# Designing a minibinder against an Ead/Ea22-like protein

The surface covered by this binder belonged to an Ead/Ea22-like family protein from the Rhizobium/Agrobacterium group. It was mostly helical, with a few adjoining loops, and mixed hydrophobic patches with polar and charged side chains. Every structure and outcome described here was computed, and none was measured.

Target sequence, possibly one domain of the protein: MQIGDVNAAHYIEYGRADGGDPTLMLWREWRVAHDQFEKFCRRQQRLETALIAAIGFPQVHIAVPDEYSVVSAFTLEEIDRQFGDATENAEAKCSAKAVLAERQAAWDALDERMGYSLAKQAEHEAFAMQAERLNDLFAQPAKSVAGAAAKLHAVLAMGEDSPADEFPWPQIRAAMTDLLSLGSRPSRI

Starting binder, 64 residues: MSFLEILLLYHFAKKALERGDESQAYYEHRYREMFGDDDDDDDEIDFEALARRSFRQLLSYLFS

Co-folded model of the target and the binder:
């Protein structure tokens, strides 16, 4: 998250009272859900990384003689497709299926021990909550400049892993910054 | 496509990009399993293009 986005979130939350704009409360609720989703996503990704590093994702590598290469098969159906029904391939096909089954069992056992599937479920539930809060936020017409800026902030946060210099990110950020600058000015003094 | 499906596609594509080329085959397998693909013969899924397309759909939904 860029420094400008952190400053914008601070101004939206603490700079001016919401003045009766329900968009600001919905934005705060979305932000809480978004932060929780990010925590669960990082946890799920750490466990996935550890599981892959320990035993690798269950697959078998099948040689493709015509291309002098290998392909990955992740299911029995993919093994069947790669070998076909040719009788001369029957032993290799059966062996590949046995290796896949062994690797899948090892993955499932380590998954259960680490709680990886439980972490995936928790991330999915947090994702759904964030999605609902985002939809609620955008369904509410903003009644203040700060409320409009809050919607742009949410878009920027949802896209934060995208290249920061690529259209439309600099343009959305500039518009949010302008709204916050205009909304924070005293009328005239 | 529903709002939740759009967000799920976007999130999935971002994870695929973060994992990089070594996990490309695994994430293509996951994509076909999760989203159902009628094309049996898609050789490679461009997750960068998928992320851009799904995010554009998200913006269209949110600002509609």

The binder's first helix lay across target Phe127, Ala131 and Met158 and reached a polar area around Gln45 and Glu48. Its second helix met target Phe57 and Phe74, and its third met Phe138, Val155 and Trp169. Each candidate was made from the best design so far, called the working design, and compared with it. Edited positions are always the binder's.

## 1. Phenylalanine 55 to lysine and leucine 59 to glutamate

Both positions were in the third helix, where Phe55 rested against target Gly159 and Trp169, and Leu59 against Val155. With these edits, the binder was predicted to bind far less well than the working design, which was retained.

Both new side chains touched target Trp169, and Glu59 hydrogen bonded to it, but the Gly159 and Val155 contacts were gone. Binder Phe3 and Leu7 also lost target Ala131. Placing charges beside a hydrophobic surface was probably costly, since charged groups resist giving up their water, though neither edit could be blamed alone.

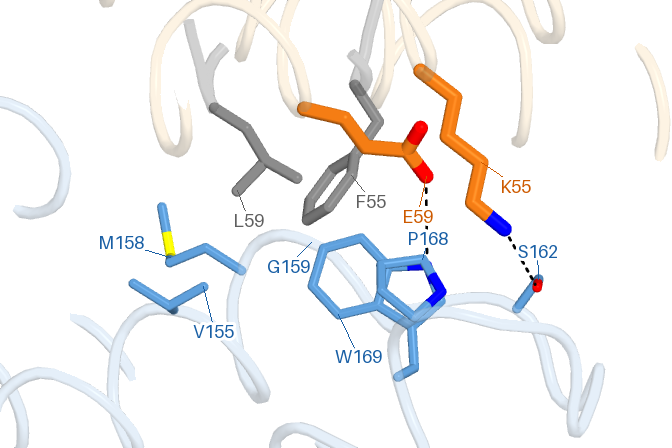
Phenylalanine 55 to lysine and leucine 59 to glutamate near target Val155, Gly159 and Trp169, with old side chains gray, new ones orange and target residues blue. In every panel, a dashed line is a polar contact in that particular model; the discussion ignores those that don't recur across predictions.

## 2. Phenylalanine 3 to aspartate and leucine 7 to phenylalanine

In the first helix, Phe3 covered target Ala131, Leu134 and Asn135, while Leu7 lay against Phe127, Ala131 and Met158. In predicted binding, the working design had a large advantage over this candidate, and it stayed.

The candidate could not be placed reliably on the target, so its contacts were unknown. Aspartate may have been too polar for the patch, or phenylalanine too bulky for leucine's space.

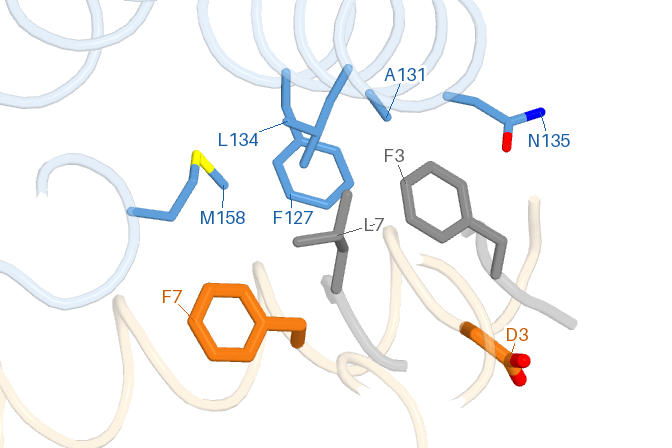
Phenylalanine 3 to aspartate and leucine 7 to phenylalanine, laid onto the earlier design's pose beside target Phe127, Ala131, Leu134 and Met158.

## 3. Lysine 14 to asparagine and lysine 15 to glutamate

Further along the first helix, Lys14 formed a salt bridge with target Asp161 and a hydrogen bond to the Met158 backbone. Lys15 bridged to target Glu123, bonded to Gln44 and touched Gln45. Predicted affinity was roughly maintained, and the working design was unchanged.

Asn14 merely touched target Asp161. Glu15 hydrogen bonded to Gln44 and Gln45 but sat near the like charge of Glu123. The salt bridges apparently added little, perhaps because water competes well for exposed charges.

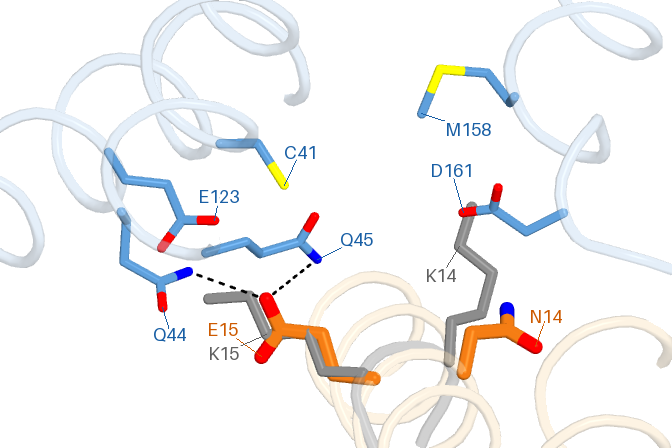
Lysine 14 to asparagine and lysine 15 to glutamate near target Gln44, Gln45, Glu123 and Asp161.

## 4. Phenylalanine 63 to tryptophan

Near the binder's C-terminus, Phe63 nestled among target Phe138, Leu152 and Val155. The computed verdict was an impaired binder, so the edit was dropped.

Trp63 met the same residues, so the contacts did not explain the decline. Its larger ring system, with a polar NH, may have fitted this hydrophobic site less comfortably.

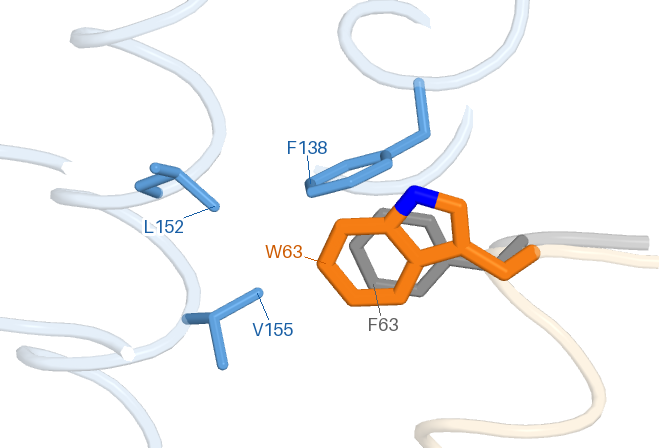
Phenylalanine 63 to tryptophan among target Phe138, Leu152 and Val155.

## 5. Serine 23 to tyrosine

Ser23, in the second helix, had no consistent contact with the target. Judged against the working design, this candidate's predicted hold was neither firmer nor looser, and it was not adopted.

Tyr23 reached target Glu48 and Ile52, and binder Tyr26 gained Trp107 and Tyr116. However, binder Lys14 lost its salt bridge, His29 left target Phe74, and Leu62 left Leu134. Gains and losses may have cancelled.

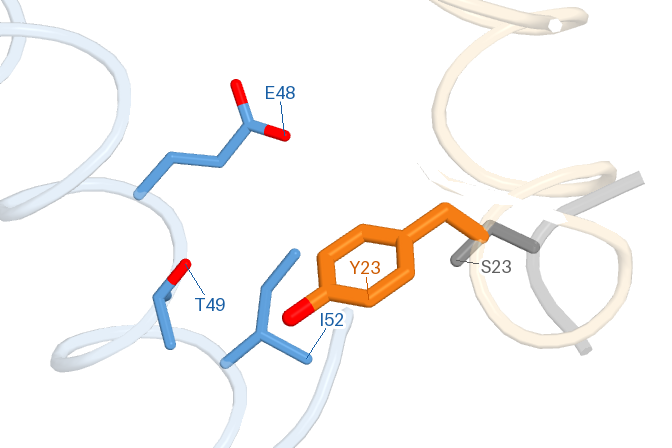
Serine 23 to tyrosine beside target Glu48, Thr49 and Ile52.

## 6. Glutamate 18 to methionine and leucine 62 to alanine

Glu18, in the first helix, sat near the like charge of target Asp161. Leu62, in the third, lay against target Leu134 and Phe138. This binder was predicted to underperform the working design and was set aside.

Met18 removed the like-charge pairing but found no steady partner. Ala62 kept only target Phe138, which binder Phe63 no longer touched. Thinner hydrophobic packing plausibly outweighed any electrostatic relief, although the edits were not separated.

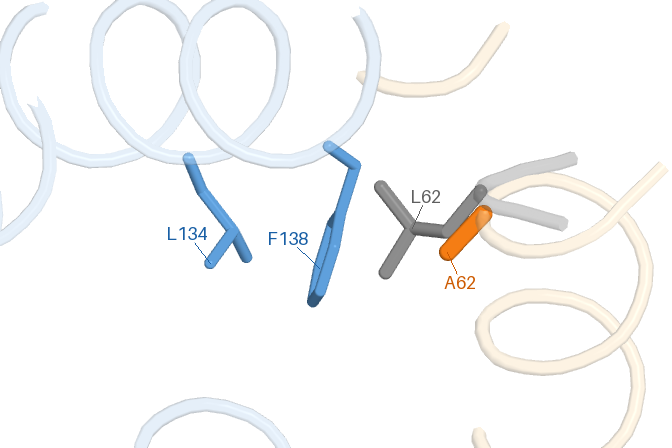
Leucine 62 to alanine beside target Leu134 and Phe138.

## 7. Arginine 52 to aspartate and leucine 59 to lysine

In the third helix, Arg52 only grazed target Glu166, and Leu59 contacted Val155. The predicted comparison favored the working design by a wide margin, so it was kept.

Asp52 had no steady partner, and Lys59 just brushed target Phe167. Binder Leu62 lost target Leu134 and Phe63 lost Val155. Together with candidate 1, this suggested that either charge at position 59 disturbed the helix's packing, though an acid near target Glu166 could also have contributed.

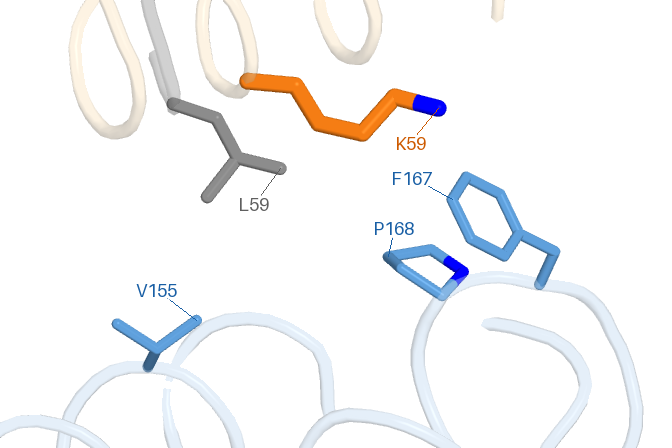
Leucine 59 to lysine near target Val155, Phe167 and Pro168.

## 8. Phenylalanine 63 to valine

The Phe63 ring occupied the site lined by target Phe138, Leu152 and Val155. With valine there, predicted affinity decreased, and phenylalanine was retained.

Val63 made no lasting target contact and was probably too short. Since both a larger and a smaller hydrophobic residue fared worse, the site seemed to select for size and shape.

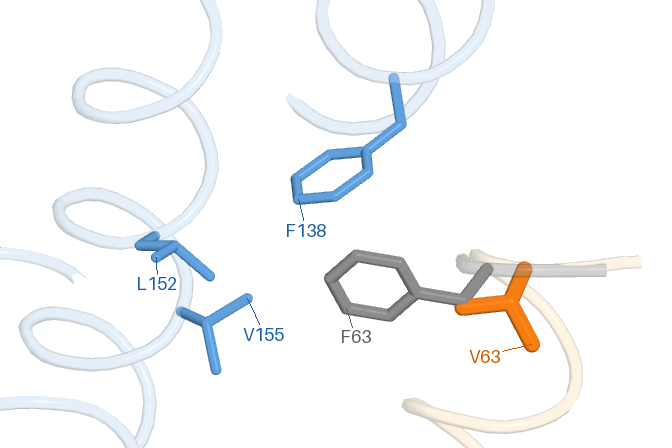
Phenylalanine 63 to valine near target Phe138, Leu152 and Val155.

## 9. Leucine 7 to alanine and lysine 14 to arginine

Leu7 touched target Phe127, Ala131 and Met158, while Lys14 engaged Asp161 and the Met158 backbone. The predicted verdict was an equivalent binder, leaving the working design in place.

Ala7 kept only target Phe127, and Arg14 bonded to the Asp161 backbone and touched Ser162. Binder Leu4 gained target Ala128, and Leu8 gained His124. The helix may have settled slightly differently, making up for the smaller side chain.

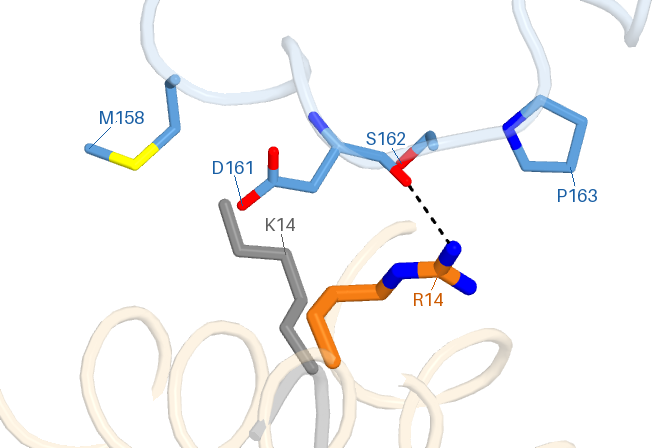
Lysine 14 to arginine near target Met158, Asp161 and Ser162.

## 10. Lysine 15 to asparagine and tyrosine 26 to leucine

Lys15 engaged target Gln44, Gln45 and Glu123, and Tyr26, in the second helix, lay against target Phe57 and Phe74. Against the working design, the modelled hold was much looser, and both edits were discarded.

Asn15 bonded only to target Gln45. Leu26 lost Phe74 but touched Glu48, Ile52, Phe57 and Trp107, so a wider spread of contacts did not mean better predicted binding. Because candidate 3 had tolerated replacing Lys15, losing the aromatic ring was the likelier cause, though this remained an inference.

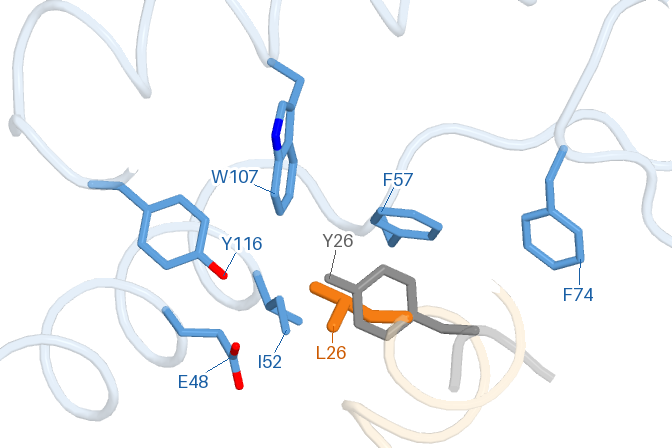
Tyrosine 26 to leucine among target Glu48, Ile52, Phe57, Phe74 and Trp107.

## 11. Phenylalanine 55 to glutamine

Phe55 rested on target Gly159 and Trp169. Carrying glutamine instead, the binder was predicted to outperform the working design, and it became the new one.

Gln55 kept only target Trp169. Binder Tyr26 gained packing against target Trp107 and Tyr116 and a hydrogen bond to the latter, while Lys14 lost its salt bridge. That hydrogen bond had also appeared in poorer candidates, so it was no full explanation. A flexible, neutral side chain may have let the binder seat better. Candidate 1 had also removed this ring, but introduced a charge and replaced Leu59 too.

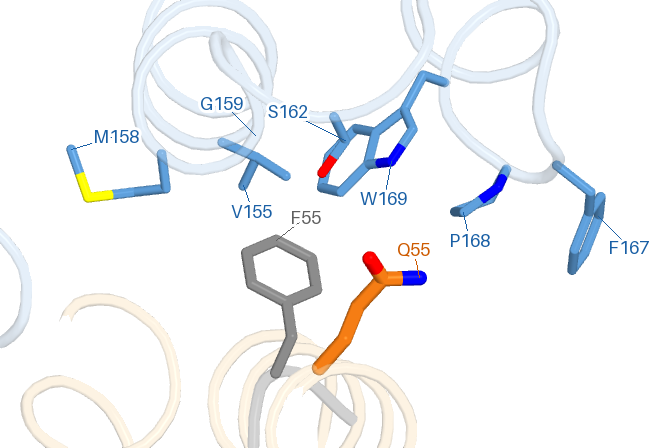
Phenylalanine 55 to glutamine near target Gly159, Pro168 and Trp169.

## 12. Histidine 11 to lysine and leucine 59 to valine

His11, in the first helix, lay against target Phe37 and Phe127, and Leu59 now touched Pro168. Compared for predicted binding, the working design came out far ahead and was kept.

Lys11 had the same neighbors as histidine, while Val59 touched target Trp169 in place of Pro168. Lysine may have brought an unwelcome charge to an aromatic patch, and valine is shorter than leucine and less suited to helices. Either edit could have been responsible.

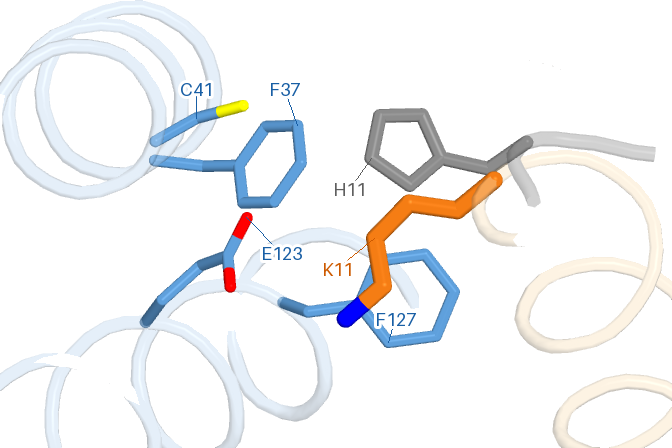
Histidine 11 to lysine beside target Phe37 and Phe127.

## 13. Leucine 4 to threonine and tyrosine 61 to phenylalanine

Leu4, in the first helix, leaned on target Phe127, whereas Tyr61, in the third, scarcely reached Asn135. Predicted affinity fell, and neither edit was carried forward.

Thr4 only skimmed target Phe127 and Ala131, and Phe61 had no steady contact. Poorer coverage of Phe127 by a small polar residue was the likelier cause, though it was not isolated.

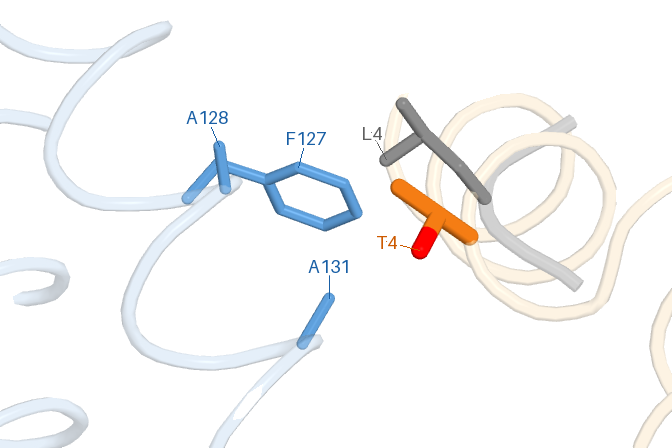
Leucine 4 to threonine near target Phe127, Ala128 and Ala131.

## 14. Arginine 30 to glutamate

In the working design, second-helix Arg30 formed a salt bridge with target Glu48. The computed verdict was a comparable binder, and arginine stayed.

Glu30 gave up that bridge and made only marginal contact with target Lys120, while binder Lys14 regained its bridge to Asp161. With an acidic and a basic target residue nearby, this position may have had little preference between charges.

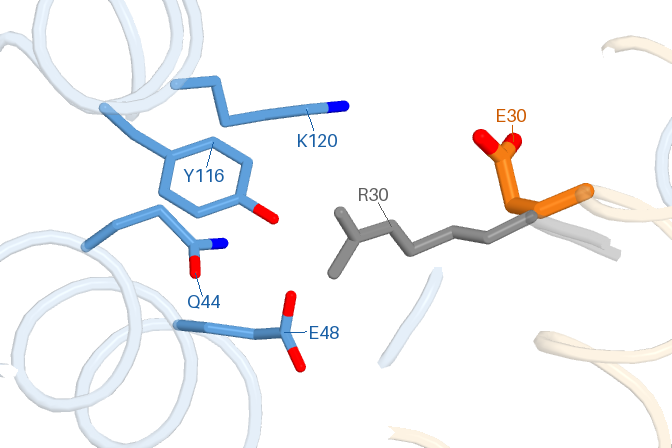
Arginine 30 to glutamate near target Glu48 and Lys120.

## 15. Serine 23 to tyrosine and alanine 25 to proline

In the second helix, Ser23 now grazed target Ile52, and Ala25 touched Phe74. Judged against the working design, the predicted hold was firmer, and both edits were adopted.

Tyr23 settled against target Ile52, and Pro25 kept Phe74. Binder Leu7 picked up target Met158, and Tyr10 exchanged a hydrogen bond with Ser162 for one to the Gly159 backbone. Proline, often tolerated near the start of a helix, may have stiffened this segment. Tyr23 alone had tied in candidate 5, but that design lacked Gln55, so proline could not take sole credit.

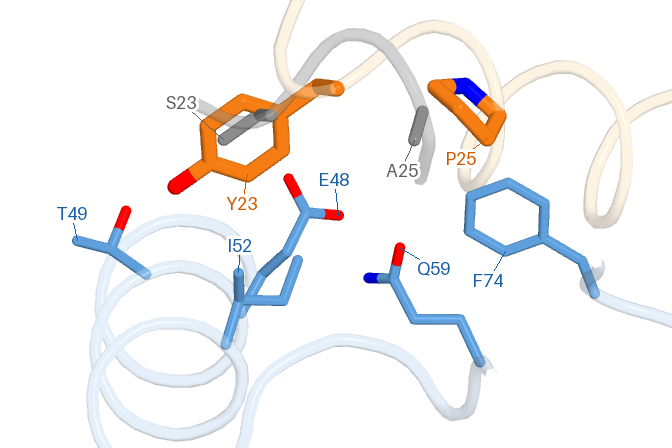
Serine 23 to tyrosine and alanine 25 to proline near target Glu48, Ile52 and Phe74.

## The final design

Candidate 15 was the best overall, combining phenylalanine 55 to glutamine, serine 23 to tyrosine and alanine 25 to proline. It was predicted to bind better than the starting design, with a confidently modelled interface.

Final sequence: MSFLEILLLYHFAKKALERGDEYQPYYEHRYREMFGDDDDDDDEIDFEALARRSQRQLLSYLFS

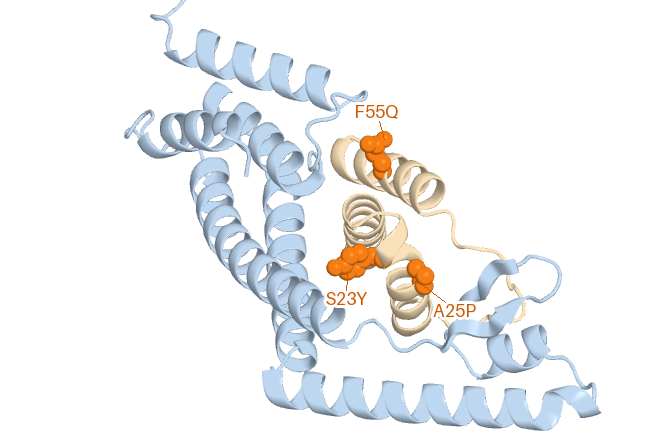
The final complex, with the target pale blue, the binder pale orange and side chains that differ from the start as orange spheres.

## What the target wanted from a binder

The predictions favored hydrophobic side chains at both ends of the binder. The clearest case was Phe63 against target Phe138, Leu152 and Val155. Paired edits also supported keeping Leu59 and Leu62, along with Phe3, Leu4 and His11 on the surface around target Phe127 and Ala131. In the second helix, they favored Tyr26 against target Phe57, Trp107 and Tyr116, with Tyr23 and Pro25 together beside Ile52 and Phe74. Next to target Trp169, neutral Gln55 was preferred to phenylalanine.

Binder positions 14, 15 and 30 could give up salt bridges with little predicted effect, and position 7 tolerated alanine alongside Arg14. The predictions argued against tryptophan or valine at position 63 and, less directly, against shrinking Leu4, Leu59 or Leu62, removing the ring at position 26, or bringing charges onto the hydrophobic patches at positions 3, 11 and 59.